# Side-chain chemistry of a minibinder against a DUF3052 protein

A surface crowded with arginine and lysine poses a double problem: a binder has to accommodate the positive charges while covering the long, partly nonpolar side chains that carry them. This site, on a DUF3052 domain-containing protein from Myxococcota, mixed such residues with strand backbone, a glutamate and a terminal tryptophan.

Target sequence: MSALAKKLRWKSGQKALVVKKPKDVVLEPPEGAKLSNRGKGPFDMVLGFAQDTAAVAEIFPRLRDACAEDGALWIAYPKKSSGIVTDISRDEGWGGLTKQGWAAVTQIALDGTWSALRFRHAPELIRERKKRGW

The starting design was a 66-residue minibinder: MIEELIEENKDSAFLAGKKGDFFIFEAEDGNFIVVNRKKGYAKYFNPKSAEERIRIFKEVKKKILQ

In silico complex, binder last:
């Protein structure tokens, strides 16, 4: 099983939805897994690529609606070192998700250009983070 | 050793805060680690409630920002 599939919590035999993936990003499915770029789901892992907040807003409803209740939801965004002009980073641009109760709970690097955040529906964690200041 | 700990947590936990040589990593179960890269140590916290977690985070943040 590839190291990247393990990071994404994408296990053997699981179905994944990947949207807007750049052609130069390599994503090999684990054994018996299925990779789709469309469909309603449920999928065990969903991953969408977004360069800015407009792209996040466009893809998030698809990812949310397609992700299984216990599935992994990822949004990939450009690293600061990529040189891609963007209004999102690890810390900024996620207000549209946090307003809907979705909290970032894991960060990974996909490659030299892209990082990804995993989101979970956790309104209580968002409230806690506001109280503690992070 | 400490750099390896930082890199491992960057790929497995949420980086809740970073300032200078301090890193705070939050696990999904509510535990967290405060790493001091300059001094080469980490402190592990296992808060038993959200209230305790909030209190500890504020205390740690205050010390880091001083």
């Amino acid at each position: 099983m590839s190291a990247l599939a393990k990071k994404l919590r994408w296990k053997s035999g699981q179905k994944a939805l990947v949207v807007k993936k750049p052609k130069d990003v390599v994503l090999e499915p684990p054994e018996g897994a299925k990779l789709s770029n469309r469909g309603k789901g449920p999928f065990d892992m969903v991953l969408g690529f977004a360069q800015d907040t407009a792209a996040v807003a466009e893809i998030f409803p698809r990812l949310r609606d397609a992700c299984a209740e216990d599935g992994a939801l990822w949004i990939a965004y450009p690293k600061k070192s990529s040189g891609i002009v963007t209004d999102i980073s690890r810390d900024e641009g996620w207000g549209g998700l946090t307003k809907q109760g979705w909290a970032a709970v894991t960060q990974i690097a996909l490659d030299g250009t892209w990082s990804a955040l995993r989101f979970r529906h956790a309104p209580e964690l968002i409230r806690e983070r506001k109280k503690r200041g992070w | 050793m400490i750099e390896e700990l930082i890199e491992e947590n960057k790929d497995s936990a949420f980086l809740a805060g970073k300032k200078g040589d301090f890193f705070i990593f939050e696990a999904e179960d509510g535990n967290f680690i405060v790493v001091n890269r300059k001094k080469g140590y980490a402190k592990y916290f296992n808060p038993k409630s959200a209230e305790e977690r909030i209190r500890i985070f504020k205390e740690v943040k205050k010390k880091i920002l001083q």

All structures here were computer models, and all outcomes were predictions drawn from them, not measurements.

In the starting model, the binder's first helix and first strand met the target around Lys7 and Ala104 to Ala109. Its second helix lay along target Glu128 to Trp134, and binder Glu26 and Glu28 faced separate groups of arginines. Each mutant was made from, and compared with, the current lead, meaning the best design so far.

## Leu15 to Asp, Glu28 to Gly

Changing leucine 15 to aspartate and glutamate 28 to glycine was computed to be highly unfavorable. Binder Leu15 had rested against target Arg90, while Glu28, in a binder loop, had formed salt bridges with target Arg9, Arg118 and Arg120. Glycine cannot make those bridges, a plausible cause, but the mutant could not be placed reliably and the two effects were not separated.

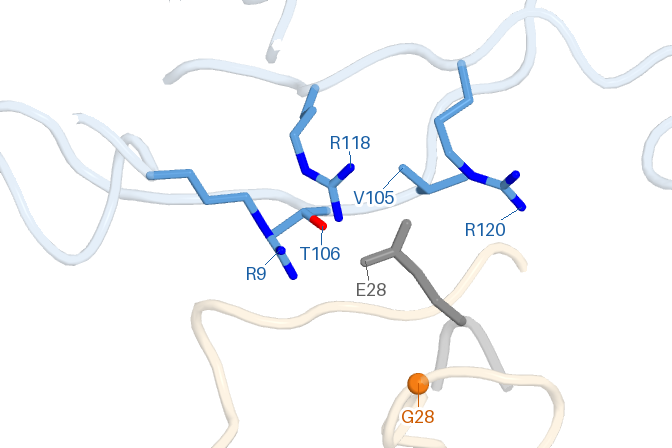
Glutamate 28 to glycine near target Arg9, Arg118 and Arg120, with the old side chain gray, the new residue orange and target residues blue. The close-ups each come from a single predicted structure, whose polar contacts are dashed; the description keeps to bonds found in a majority of the models.

## Ala13 to Leu, Ile54 to Tyr

The mutant with alanine 13 to leucine and isoleucine 54 to tyrosine ranked lower than the start. Binder Ala13 had shared a backbone hydrogen bond with target Gln107, and Ile54 had nestled against target Glu128, Lys131 and Arg132. Either larger side chain may have crowded its site, though no dependable model emerged to show it.

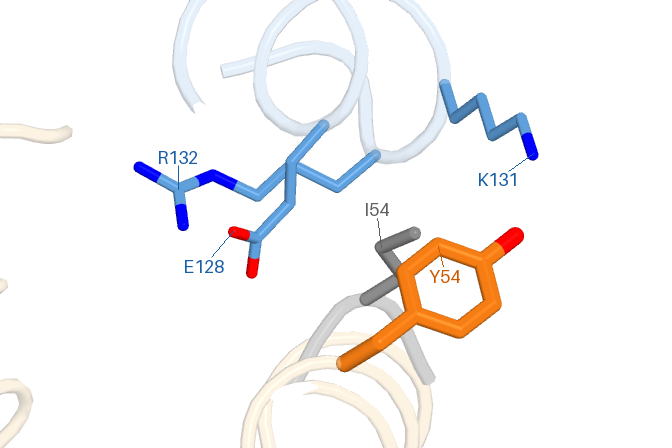
Isoleucine 54 to tyrosine beside target Glu128, Lys131 and Arg132.

## Arg53 to Gln

With arginine 53 to glutamine alone, the modelled interaction got much weaker. From the binder's second helix, Arg53 had formed a salt bridge with target Glu128 while lying close to the like-charged target Arg132. The mutant's placement was uncertain, but the result suggested that the bridge was worth more than the repulsion cost.

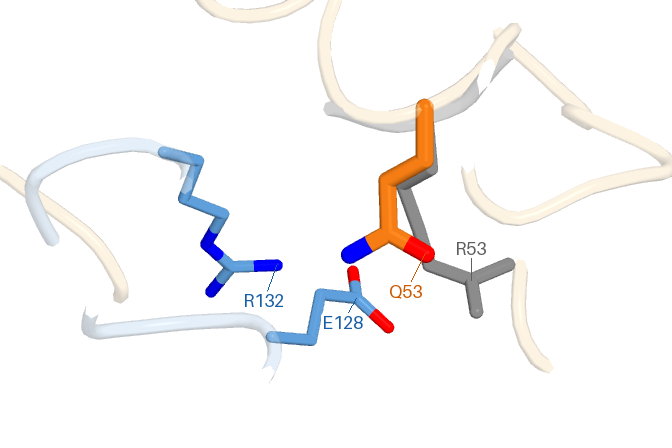
Arginine 53 to glutamine, overlaid on the earlier pose, with target Glu128 and Arg132.

## Lys10 to Tyr, Asp11 to Asn, Phe14 to Tyr

Together, lysine 10 to tyrosine, aspartate 11 to asparagine and phenylalanine 14 to tyrosine ranked higher, and this mutant became the current lead. In the binder's first helix, Tyr10 lay against target Gln107, which lysine had only grazed. Binder Asn11 traded a salt bridge with target Lys7 for a hydrogen bond, and Tyr14 preserved the ring's packing against target Ala104, Val105 and Arg129. The added packing at position 10 may have helped, but no substitution could be credited alone.

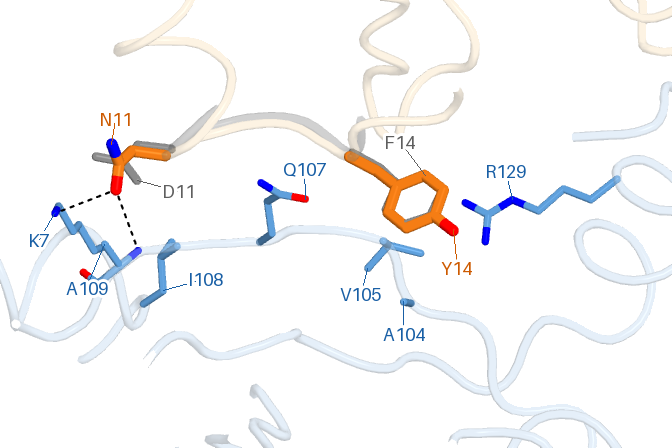
Phenylalanine 14 to tyrosine and aspartate 11 to asparagine, with target Lys7, Ala104, Val105 and Arg129.

## Asn9 to Leu

Asparagine 9 to leucine was predicted to be helpful and was carried forward. This first-helix position went from no lasting contact to a light touch on target Gln107. Elsewhere, binder Tyr10 and Ala13 gained hydrogen bonds from their backbones to that glutamine, and binder Phe32 settled against target Arg132. Leucine favors helices more than asparagine does, so it may have acted indirectly by steadying this segment.

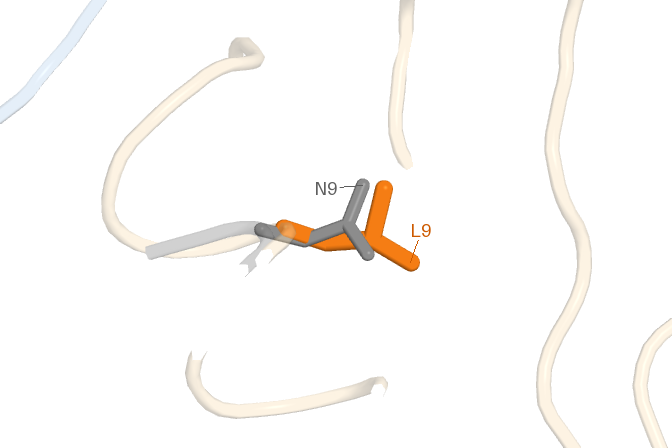
Asparagine 9 to leucine, with no target residue near enough to draw.

## Glu28 to Val, Phe57 to Ala

Combining glutamate 28 to valine with phenylalanine 57 to alanine gave a mutant that ranked far lower. Binder Val28 made no salt bridges and only brushed target Val105, Arg118 and Arg120. Binder Ala57 still touched target Arg132 and Trp134, and added a backbone hydrogen bond to the latter, but a methyl group offers much less surface than a ring. Either loss could have mattered.

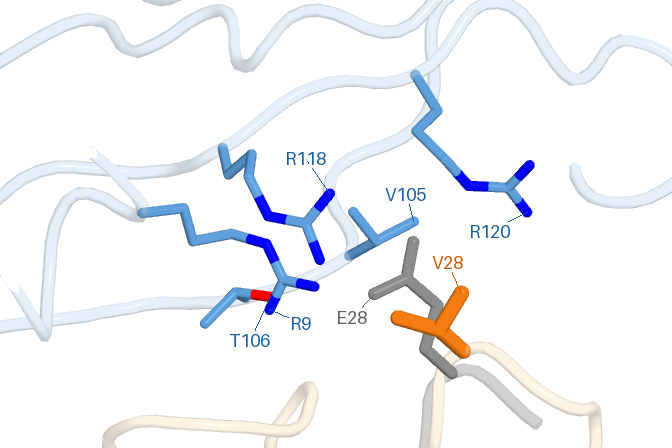
Glutamate 28 to valine among target Arg9, Val105, Arg118 and Arg120.

## Glu28 to Tyr

On its own, glutamate 28 to tyrosine was predicted to be very harmful. A bulky neutral ring replaced the carboxylate that had bridged target Arg9, Arg118 and Arg120, and no trustworthy bound arrangement was found. This isolated position 28 as important, probably because the arginine cluster needed a negative partner.

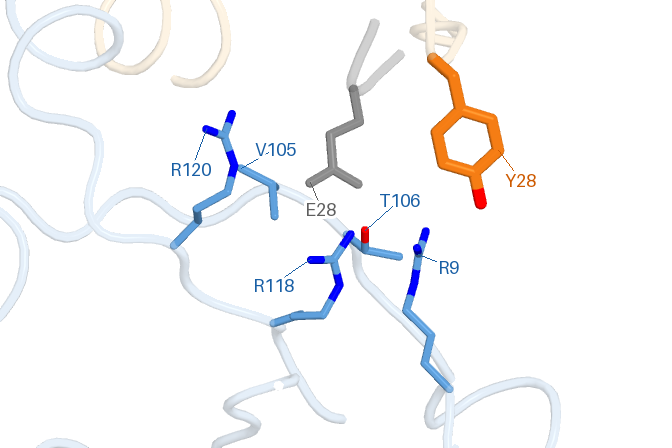
Glutamate 28 to tyrosine, superimposed on the earlier pose, with target Arg9, Arg118 and Arg120.

## Lys19 to Arg, Glu28 to Lys

The modelled interaction weakened sharply with lysine 19 to arginine and glutamate 28 to lysine. Binder Arg19 and Val60 gained packing against target Trp134, but binder Lys28 held no stable contact. A positive side chain was probably repelled by the arginines that glutamate had paired with, and the new packing did not compensate.

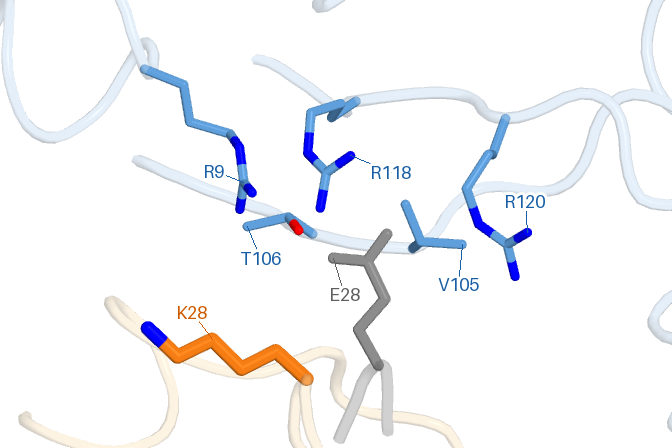
Glutamate 28 to lysine near target Arg9, Arg118 and Arg120.

## Ala16 to Arg, Lys58 to Asp

Alanine 16 to arginine, paired with lysine 58 to aspartate, was computed to be strongly unfavorable. From the binder's first strand, Arg16 reached target Trp134 and hydrogen-bonded to its backbone, but brought positive charge close to target Arg129 and Arg132. Binder Asp58 lost the packing that lysine had made against target Arg132. Repulsion and lost reach were both plausible causes; the added acid found no partner despite the basic surroundings.

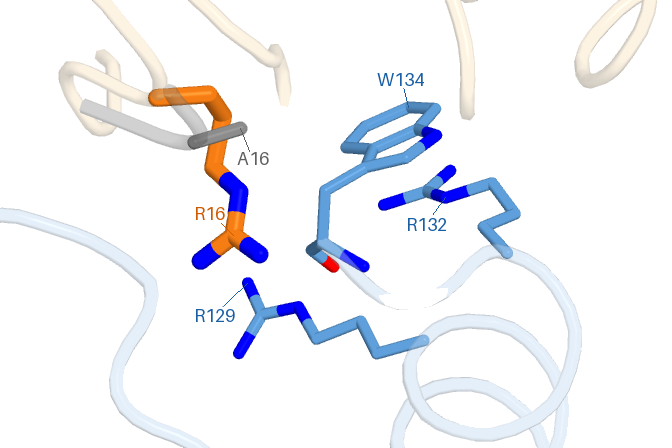
Alanine 16 to arginine beside target Arg129, Arg132 and Trp134.

## Tyr10 to Lys, Lys43 to Ile

Reverting tyrosine 10 to lysine while changing lysine 43 to isoleucine ranked lower. Packing against target Gln107 dwindled, and the backbone hydrogen bonds to it from binder positions 10 and 13 disappeared. That fitted a useful role for the ring, although position 43, out of contact in the binder's fourth strand, might have contributed through the fold.

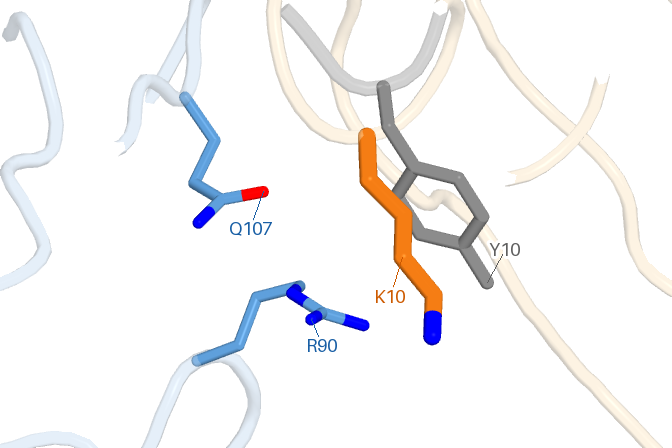
Tyrosine 10 to lysine with target Arg90 and Gln107.

## Glu28 to Asp, Phe45 to Leu

With glutamate 28 to aspartate and phenylalanine 45 to leucine, the modelled interaction got much stronger, and both substitutions entered the current lead. Binder Asp28 kept the salt bridges to target Arg9 and Arg118 but gave up contact with target Arg120 and Val105. Binder position 45 had no lasting target contact before or after. These contacts did not explain the gain. A shorter, less flexible acid may have suited the loop, or leucine may have suited the fold.

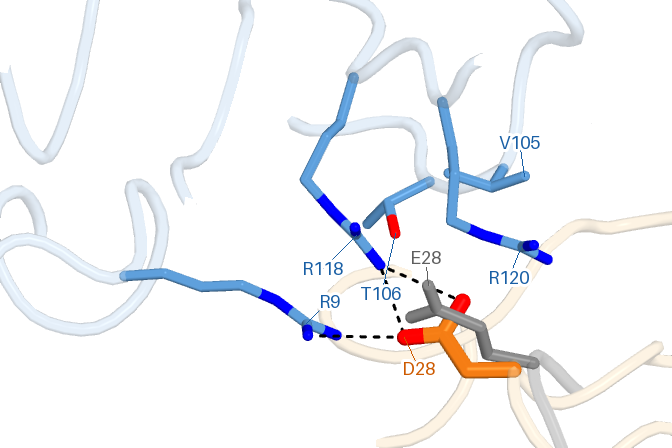
Glutamate 28 to aspartate among target Arg9, Val105, Arg118 and Arg120.

## Tyr10 to Lys, Asp28 to Glu, Ile56 to Val

Tyrosine 10 to lysine, aspartate 28 to glutamate and isoleucine 56 to valine were jointly predicted to be harmful. Binder Glu28 recovered the bridge to target Arg120, but binder positions 10, 13 and 15 lost their backbone hydrogen bonds to target Gln107. Binder position 56 stayed out of contact. Removing the tyrosine again coincided with a looser hold on that glutamine, though its effect was not isolated.

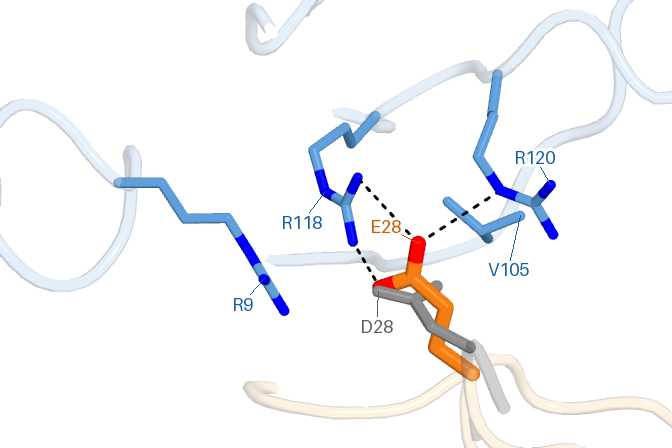
Aspartate 28 to glutamate near target Arg9, Arg118 and Arg120.

## Ile33 to Val, Lys43 to Ile

The mutant carrying isoleucine 33 to valine and lysine 43 to isoleucine ranked far below the current lead. Neither strand position engaged the target, yet binder Ala13 and Leu15 lost their hydrogen bonds to target Gln107. A change within the binder's sheet may have spread to the interface, as direct contacts offered no explanation.

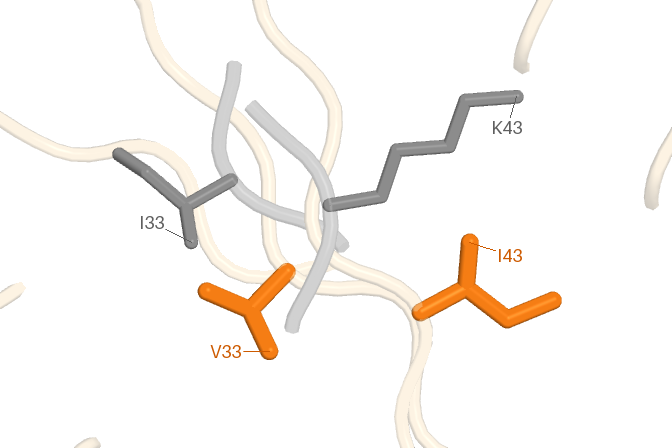
Isoleucine 33 to valine and lysine 43 to isoleucine, with no target residue close enough to show.

## Ala16 to Asn

The single substitution of alanine 16 to asparagine was computed to be very unfavorable. Alanine had only skimmed target Arg132 and Trp134, and the mutant could not be positioned with confidence. Alongside the arginine mutant, this suggested that the binder had little room here for a larger polar side chain.

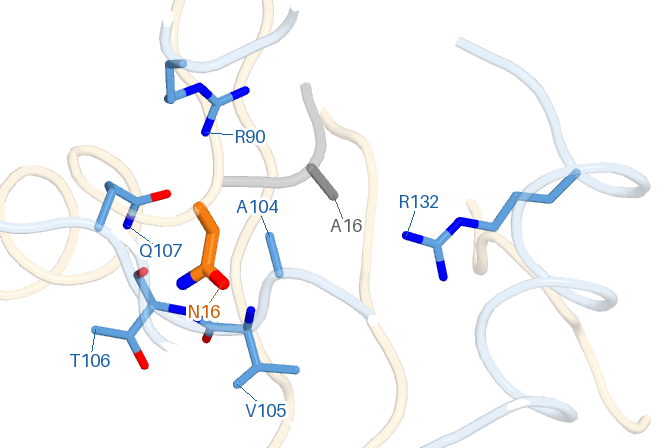
Alanine 16 to asparagine, overlaid on the earlier pose, with target Arg90, Val105, Gln107 and Arg132.

## Ala16 to Lys, Glu26 to Asp

Alanine 16 to lysine with glutamate 26 to aspartate made the modelled interaction far weaker. Glu26, in the binder's second strand, had bridged target Arg129 and Arg132. Aspartate might have fallen short of them, while lysine added bulk and positive charge nearby. Without a reliable model of the complex, both explanations remained tentative.

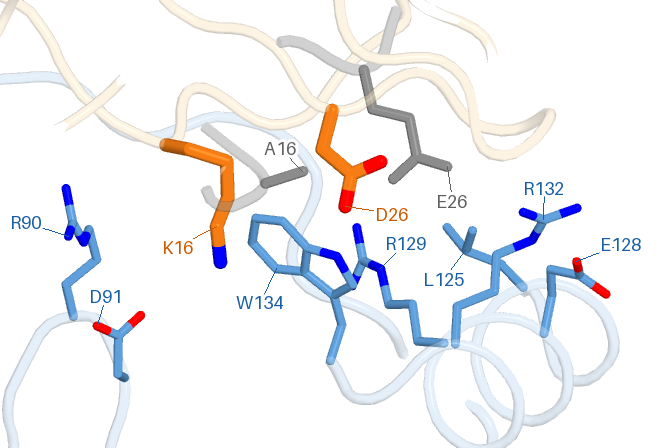
Glutamate 26 to aspartate and alanine 16 to lysine, with target Arg90, Glu128, Arg129, Arg132 and Trp134.

## Lys19 to Tyr, Leu65 to Ala

Changing lysine 19 to tyrosine and leucine 65 to alanine was predicted to be highly harmful. Binder Tyr19 made only glancing contact with target Arg132 to Trp134, and binder position 65 lost its slight touch on the tryptophan. Hydrogen bonds from binder Ala13 and Leu15 to target Gln107, and from binder Lys58 to the backbone of target Lys131, also vanished, suggesting a wider shift in fit.

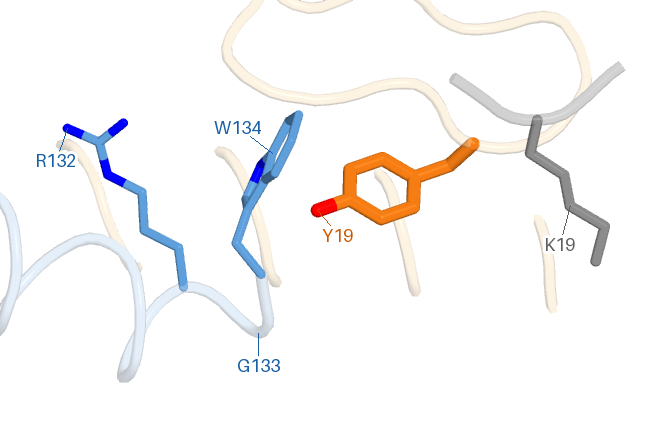
Lysine 19 to tyrosine, with the old binder overlaid on the new pose, beside target Arg132, Gly133 and Trp134.

## Lys61 to His

Lysine 61 to histidine ranked lower. Lysine had stretched from the binder's second helix to lie against target Trp134, which histidine scarcely reached, and binder Ile64 lost its packing there too. The long, flexible chain probably covered the indole ring better than the shorter histidine could.

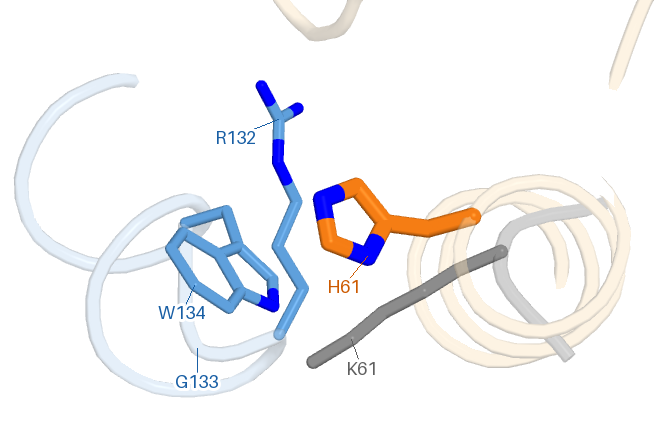
Lysine 61 to histidine near target Arg132, Gly133 and Trp134.

## Ala13 to Asn, Lys58 to Tyr

Alanine 13 to asparagine together with lysine 58 to tyrosine was computed to be strongly unfavorable. Binder Asn13 made a backbone-to-backbone hydrogen bond with target Gln107, but binder Leu15 lost its bond to that residue. Binder Tyr58 kept neither lysine's hydrogen bond to the backbone of target Lys131 nor its packing against target Arg132. New contacts with target Trp134 apparently could not offset these losses.

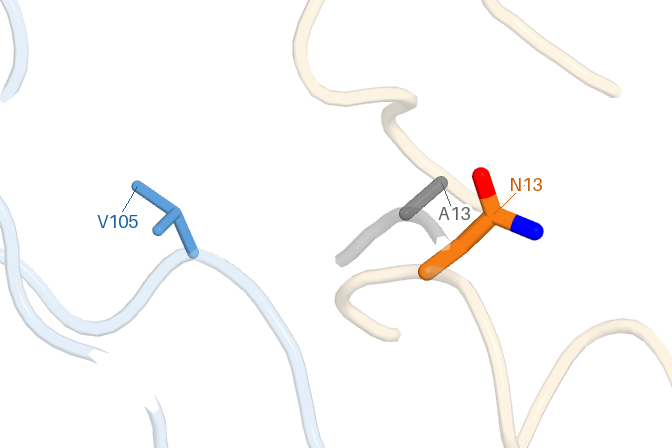
Alanine 13 to asparagine beside target Val105.

## The resulting design and the target's preferences

The best design was the mutant that introduced glutamate 28 to aspartate and phenylalanine 45 to leucine, retaining Leu9, Tyr10, Asn11 and Tyr14 from earlier leads. It ranked far higher than the start, and its interface was predicted with confidence.

Final sequence: MIEELIEELYNSAYLAGKKGDFFIFEADDGNFIVVNRKKGYAKYLNPKSAEERIRIFKEVKKKILQ

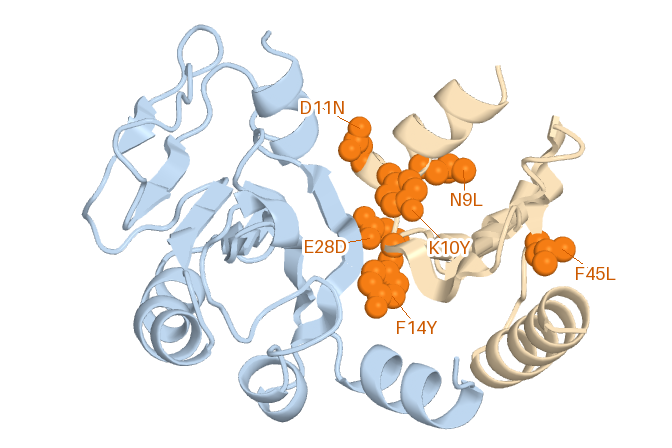
The whole final complex, with the target pale blue, the binder pale orange and side chains that differ from the start as orange spheres.

Most consistently, the predictions favored an acid at binder position 28, facing target Arg9 and Arg118. Aspartate appeared in the best design, and every mutant with a neutral or positive residue there ranked far lower. The favored design also matched charges locally elsewhere, with binder Glu26 against target Arg129 and Arg132, and binder Arg53 against target Glu128.

Around those charges, the predictions favored aromatic rings at binder positions 10 and 14, leucine at 9, and backbone hydrogen bonds from 10, 13 and 15 to target Gln107. Along the binder's second helix, nonpolar Ile54, Phe57 and Ile64 and the long chains of Lys58 and Lys61 covered the target's last residues. The predictions argued against removing either the acid at 28 or the arginine at 53, replacing Ala16 with larger polar residues, or trading those lysines for short or ring-shaped side chains. They also cautioned against assuming that binder positions outside the interface, such as 33 and 43, were free to change.